The target is a bacterial antitoxin of the YwqK family, or possibly one domain of it: MYCFTLIYLLVINIIFGQDEVQINNLIIKDDIYYQPLDTKPYTGRIIDINNDGNIILETNCNRGEINGPWIAWYDNGEKKYEGHYKNGYKDGLWKGWHDSGKLWKEGFYFYDKKEGTWIYWYLNGNKQELKTYRNGKLNGPIKKWYSNGQQKMEGFYKEISEYGISSKYGKWVFYLNKSGTARISKYYASN

The starting design is a 65-residue minibinder: MEINIDNVDIDKMSREELAVLFGGLVFIVLMDEEKSDKVYDYVMNDPDAREKAKKEIRKLLKKLN

In silico complex, binder last:
């Protein structure tokens, strides 16, 4: 009886088995994922499941490095984050959402470093911030808004140092919400 | 109205200019949006505000340097 049950379970797993592993069953050593007692880095699908049995994280691993699509969800089923990893690094377009399902942030990564324009939104759907990055450092325009949609601040960061130090550059403008049109400005040293 | 805080002559400013400057400095130096609105309203509406505002503006400008 027990032997036949084990054989049926093995046959079912062979035919309908999954090659996925829950993330809490993986061991990480030097940024490489392994299954317990396995000397080879893990290759396969990775998931995380909440207490209700719903998937809240899904990605893939290639020889111990996260690689390919990466998706996370809130417990309420709304998407939380979506993007890609390439050989263990965030790469390409990444998006994040509020738990209401409204967009929270989006932008690009290159080797885990923010690159280009990043946009952030308030819960009400209005823009909150726009930041420009190069190699993970602020470089280029920066803008901020009040939650009512009115502009709050605009300026520019410049990466001048060979070590990637970002500093304020040029004209910076700060808008008073009360007036709607009143603002102060400050100039930062030009190169 | 735009006030460039790098080049201000506080003693020659109008009431409205002082309100904008004071509110703006509170906003960027103290990072306090609510207080920024209150000091703006104070300068615009209180007949005794001018000299008190100039004193506080000078303090805030000193913190920027």
């Amino acid at each position: 009886m027990y032997c036949f049950t084990l054989i049926y379970l093995l046959v079912i797993n062979i035919i309908f088995g999954q090659d996925e592993v829950q993330i809490n069953n993986l061991i990480i050593k030097d940024d490489i994922y392994y299954q317990p007692l396995d000397t080879k880095p893990y290759t396969g699908r990775i998931i995380d499941i909440n207490n209700d049995g719903n998937i809240i994280l899904e990605t893939n691993c290639n020889r111990g490095e996260i690689n390919g699509p990466w998706i996370a969800w809130y417990d309420n089923g709304e998407k939380k984050y979506e993007g890609h990893y390439k050989n263990g690094y965030k790469d390409g377009l990444w998006k994040g959402w509020h738990d209401s399902g409204k967009l929270w942030k989006e932008g690009f990564y290159f080797y885990d470093k923010k690159e280009g324009t990043w946009i952030y939104w308030y819960l009400n759907g209005n823009k909150q911030e726009l930041k420009t990055y190069r190699n993970g450092k602020l470089n280029g325009p920066i803008k901020k808004w009040y939650s009512n949609g009115q502009q709050k601040m605009e300026g520019f960061y410049k990466e001048i140092s060979e070590y990637g130090i970002s500093s304020k550059y040029g004209k910076w403008v700060f808008y008073l919400n009360k007036s709607g049109t009143a603002r102060i400005s400050k100039y930062y040293a030009s190169n | 109205m735009e006030i460039n805080i790098d080049n201000v002559d506080i003693d020659k400013m109008s009431r409205e200019e002082l309100a904008v400057l004071f509110g703006g400095l509170v906003f960027i130096v103290l990072m306090d949006e609510e207080k920024s609105d209150k000091v703006y309203d104070y300068v615009m509406n209180d007949p005794d505000a001018r000299e008190k505002a100039k004193k506080e503006i000078r303090k805030l400008l000193k913190k920027l340097n």

The site is a set of target strands and neighboring loops, where lysines and an arginine accompany the hydrophobic F174, L176 and I184. Every three-digit residue number here belongs to the target, and all others to the binder. The binder's N-terminal strand makes backbone hydrogen bonds with R183 and S185, its first helix sets F27 and I28 against F174, and its second helix reaches Y146 and K178. All structures and binding effects are computational predictions, with no experimental measurements behind them. Each step modifies the current lead, initially the starting design.

For the I3E+G23V+S36W+Y40D variant, predicted affinity declines sharply. In the lead, I3 pairs with the target backbone, G23 and S36 graze L176, and Y40 rests against K178. The variant has no reliable placement. Crowding near L176 or loss of the aromatic ring could be responsible, but the four effects cannot be separated.

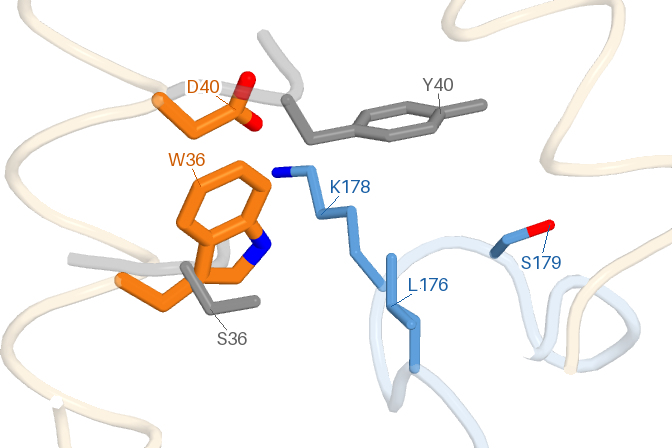
S36W and Y40D laid onto the lead's pose near target L176, K178 and S179, with old side chains gray, new ones orange and target residues blue. In every panel, a dashed line is a polar contact in that particular model; the text goes by what most predictions agree on, which may be fewer bonds.

With M1D+E2H+G24L+I28V, modelled binding deteriorates severely, and no dependable complex emerges. Histidine lacks the negative charge with which E2 bridges K171 and R183. Leucine also adds bulk beside L176 and I184, while valine shortens a side chain lying against F174 and I184. Any of these might unsettle the fit.

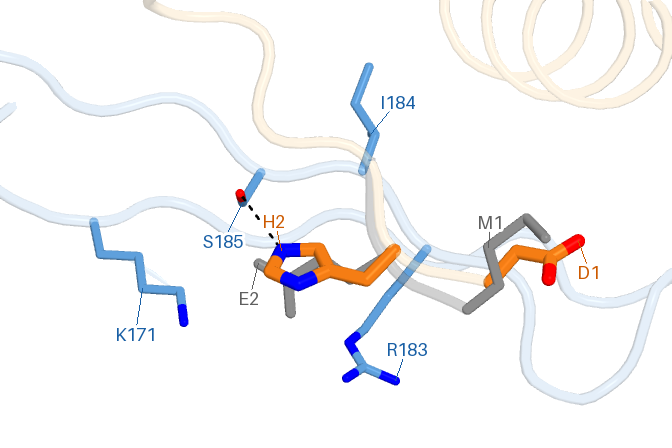
E2H and M1D with target K171, R183, I184 and S185.

Carrying I3K+I5Y, the binder is expected to hold the target far more loosely, and its position becomes uncertain. Both isoleucines make backbone hydrogen bonds to the target, and I5 also nestles against I184 and K186. Lysine and tyrosine offer the same backbone groups, which suggests that the side chains matter for seating this segment.

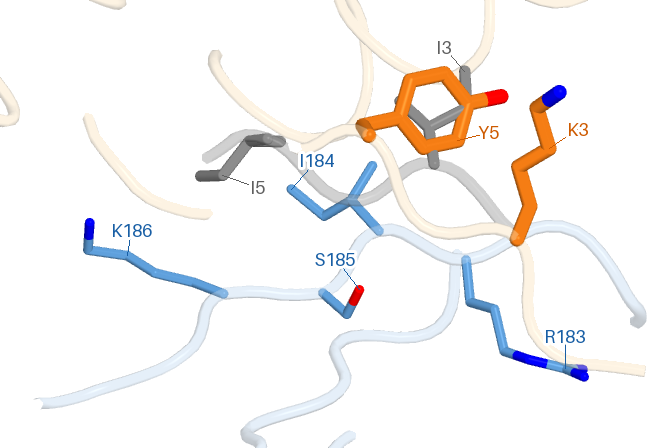
I5Y and I3K laid onto the lead's pose along target R183 to K186.

As a result of E33I, predicted affinity is lost. Isoleucine keeps the glutamate's contact with Y146 and adds one with N177, so the contacts alone do not explain the decline. An acid may simply suit this polar spot, close to K152, better than a hydrocarbon does.

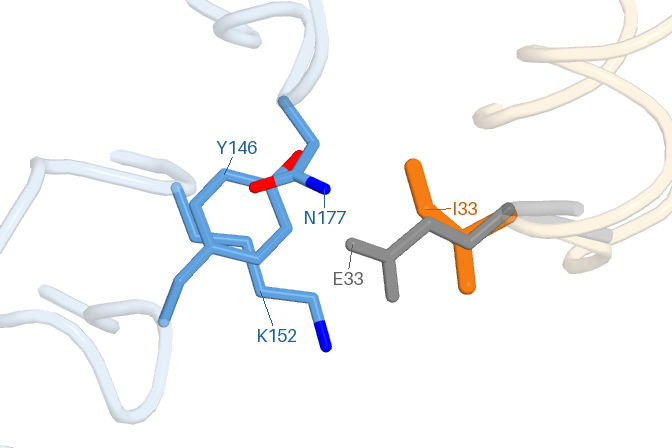
E33I with target Y146, K152 and N177.

The next step, E2D+G23P+G24D+E33T, is predicted to weaken binding greatly and leaves no trustworthy bound structure. Aspartate retains the charge of E2 but has less reach toward K171 and R183. Proline may distort the first helix, and D24 brings a charge to the nonpolar L176 and I184.

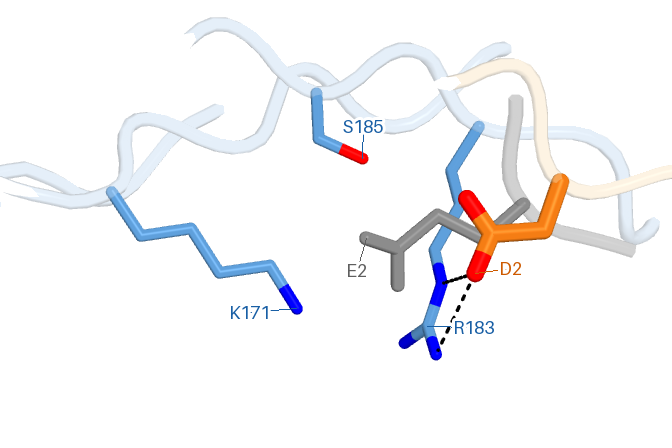
E2D with target K171, R183 and S185.

For E2I+L25A+I28T+E33V, computed affinity falls steeply, with no clear docking arrangement. The mutations remove the acid that pairs with K171 and R183, along with the one beside Y146. They also trim the hydrophobic surface that L25 and I28 present to I184, so both charge pairing and packing probably suffer.

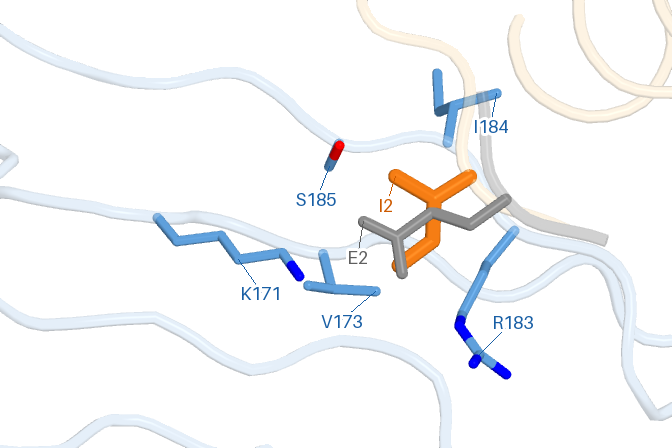
E2I laid onto the lead's pose near target K171, V173, R183 and S185.

With E2Q+E33M, predicted binding deteriorates greatly versus the current lead. Glutamine is about the size of glutamate but cannot form its salt bridges to K171 and R183, and methionine removes the charge beside Y146. The new contacts are uncertain, but losing two acids plausibly hurts against so basic a site.

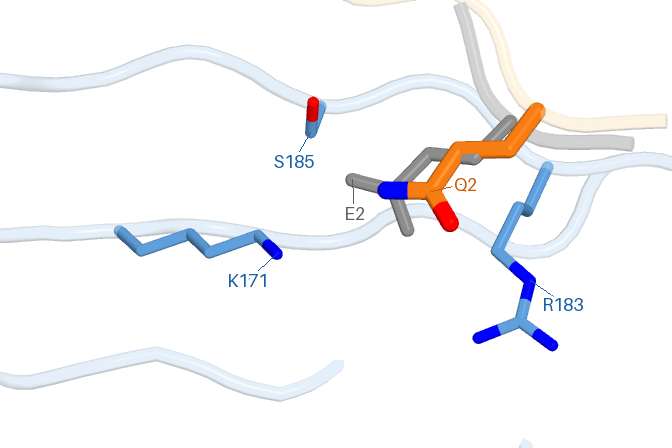
E2Q with target K171, R183 and S185.

The D6L+L25M binder is modelled to bind much more loosely and cannot be placed with confidence. D6 forms a salt bridge with K186 and a hydrogen bond to the Y187 backbone, neither of which a leucine side chain can supply. L25 only brushes I184, though its mutation may contribute too.

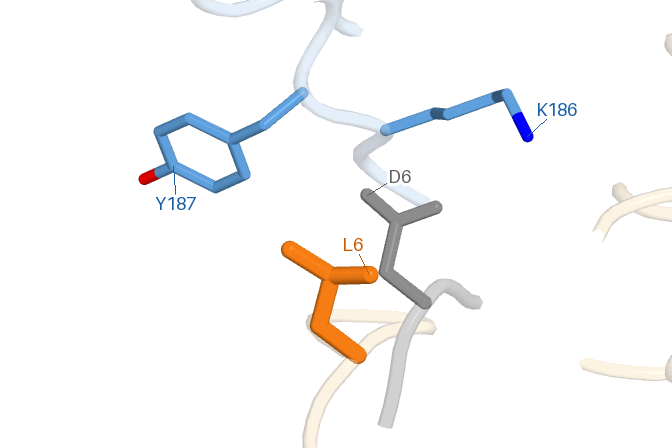
D6L with target K186 and Y187.

As a result of G23A, computed affinity is neither appreciably gained nor lost. Alanine, like glycine, only skims L176, so the added methyl seems to fit without doing useful work. The lead keeps G23.

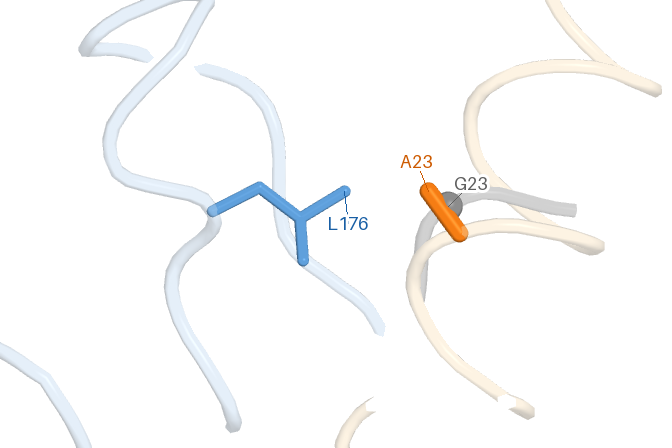
G23A with target L176.

D6W+L25H+F27I+D41Y is predicted to weaken binding drastically, leaving the complex poorly defined. It removes the acids that pair with K186 and K178, puts a polar ring near I184, and replaces the phenyl ring lying on K152 and F174. The lost salt bridges are one likely cause among several.

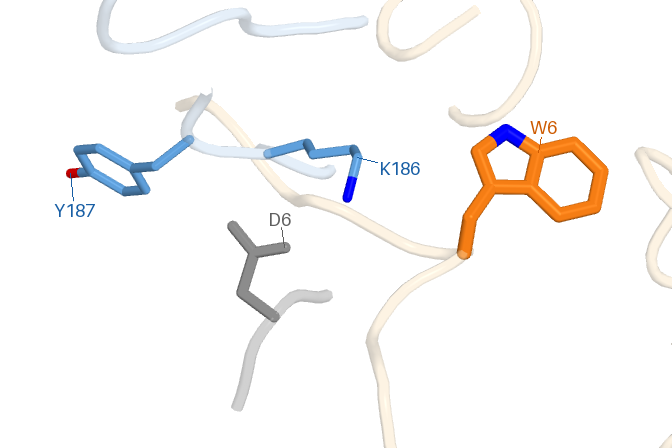
D6W laid onto the lead's pose beside target K186 and Y187.

For the I3L+G24Y+I28V+E33Y variant, expected affinity drops far below the lead's, and no convincing pose results. The mutations at 3 and 28 are chemically mild. Tyrosine at 24, however, may not fit where even glycine touches L176 and I184, and position 33 again loses its acid.

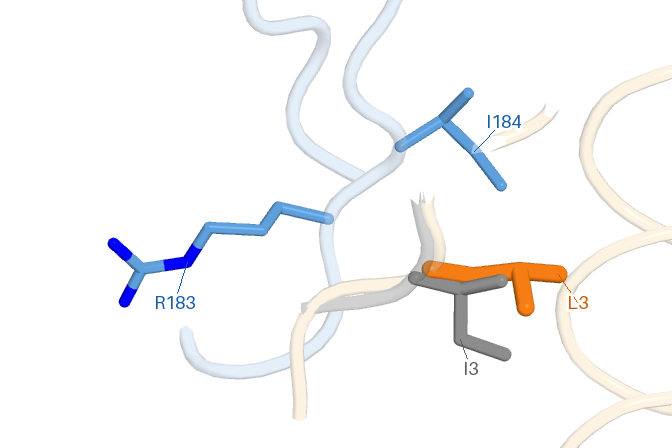
I3L with target R183 and I184.

With M1E+G24W+E33W+S36M, modelled binding deteriorates severely, and the binder's placement is unresolved. G24 and S36 are small residues at the edge of L176, so enlarging both may hold the helices away from the target. The bulky tryptophan replacing E33 near Y146 could add to the trouble.

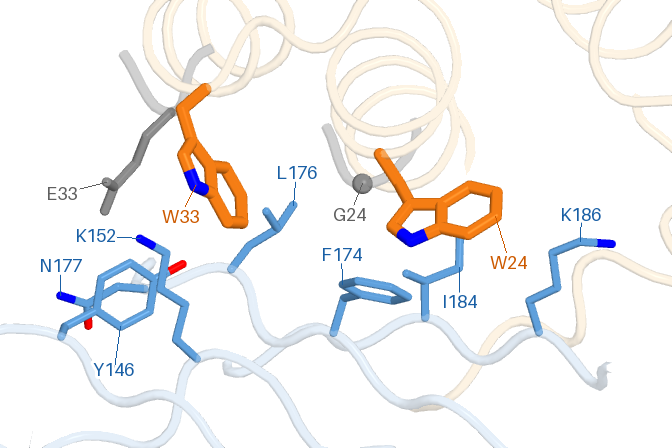
G24W and E33W with target Y146, K152, F174, L176 and I184.

Carrying F27L, the binder is predicted to grip the target more tightly, and it becomes the current lead. Phenylalanine lies against K152 and F174, whereas leucine makes only glancing contact with Y146, Y175 and L176. Elsewhere, Y40 gains packing against L176. The smaller side chain may let the helices settle more favorably, even though its own contacts are lighter.

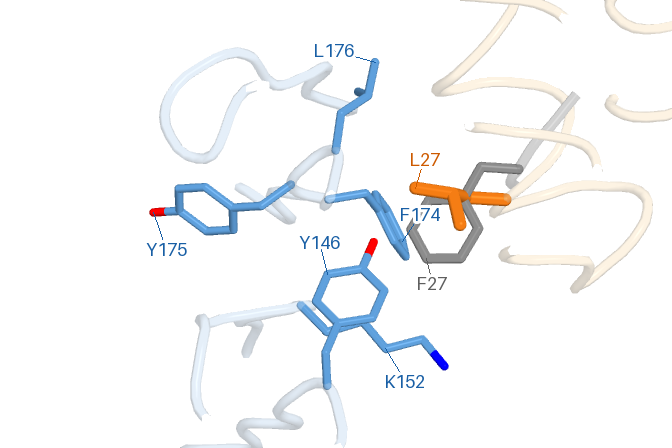
F27L with target Y146, K152, F174, Y175 and L176.

As a result of I28L+R58K, predicted affinity is gained, and both mutations join F27L in the lead. L28 keeps the contacts with F174 and I184 and also reaches K186. V20 now packs against R183, L25 against I184 and L27 against F174, while E33 loses packing against K152. Position 58 has no persistent target contact in either form, so the reshaped side chain at 28 is the likelier cause, although it is not tested alone.

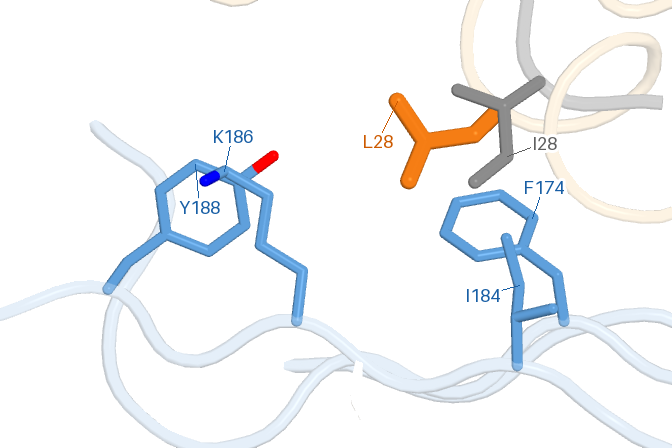
I28L with target F174, I184, K186 and Y188.

D6Y+L21E+G23V+E33D is predicted to weaken binding greatly, gives no reliable complex, and is dropped. Tyrosine cannot keep the D6 salt bridge to K186, glutamate brings charge next to I184, and valine adds branched bulk near L176. E33, which in this lead touches Y146 and forms a salt bridge with K152, is shortened but stays acidic.

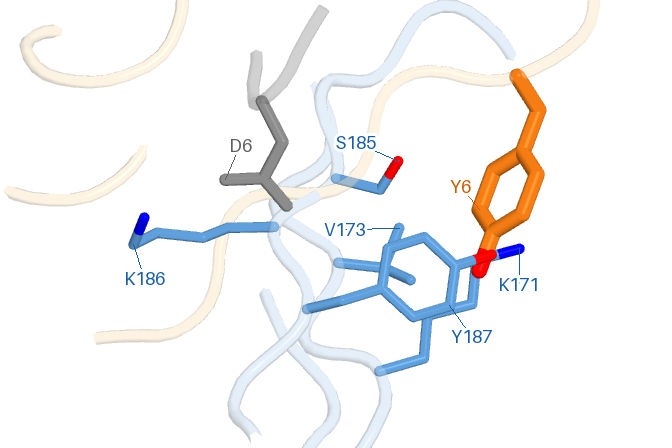
D6Y laid onto the lead's pose near target S185, K186 and Y187.

For the I5V+M31E+E33D+K63R variant, computed affinity improves, and all four mutations are kept. V5 preserves the packing against I184 and K186 and the backbone bond to S185. D33 retains the Y146 contact and the K152 salt bridge, and adds packing against that lysine. M31 grazes K144 and F174, whereas E31 makes no lasting contact, nor does either residue at 63. L64 now leans on K186, while D6 loses its packing there but keeps its salt bridge. A closer fit at K152 may help, but no single mutation can take the credit.

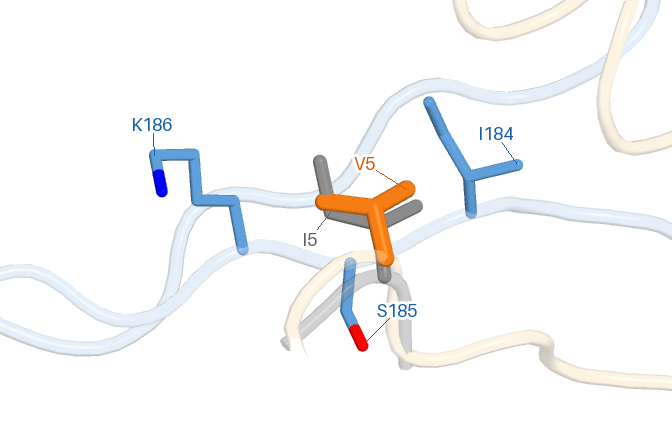
I5V with target I184, S185 and K186.

The best design overall carries I5V+F27L+I28L+M31E+E33D+R58K+K63R and is predicted to bind far better than the start, with a confidently modelled interface: MEINVDNVDIDKMSREELAVLFGGLVLLVLEDDEKSDKVYDYVMNDPDAREKAKKEIKKLLKRLN

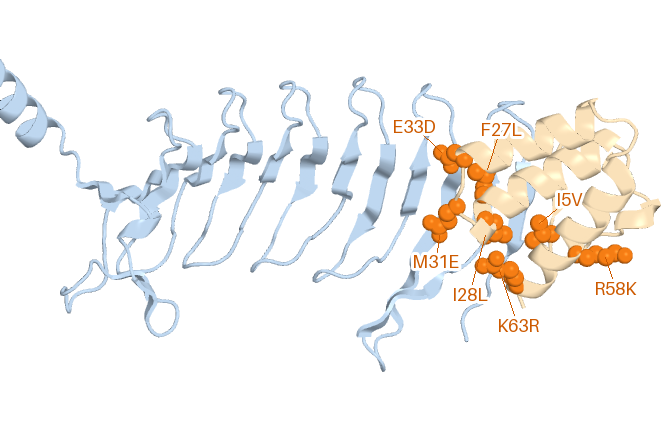
The final complex, with the target pale blue, the binder pale orange and side chains that differ from the start as orange spheres.

Against this target, the predictions favor a short strand paired with the backbone of R183 and S185, followed by a compact aliphatic residue at 5. They favor leucines at 27 and 28 over F174 and I184, supported by V20 and Y40 on L176. They also favor acids facing the basic residues: E2 for K171 and R183, D6 for K186, aspartate or glutamate at 33 for K152, and D41 for K178. Single mutations support leucine over phenylalanine at 27, glutamate over isoleucine at 33, and either glycine or alanine at 23. The remaining cautions are inferred from combined mutations: avoid removing the other acids, placing charge at 3, 21 or 24, or putting large side chains at 5, 23, 24 or 36.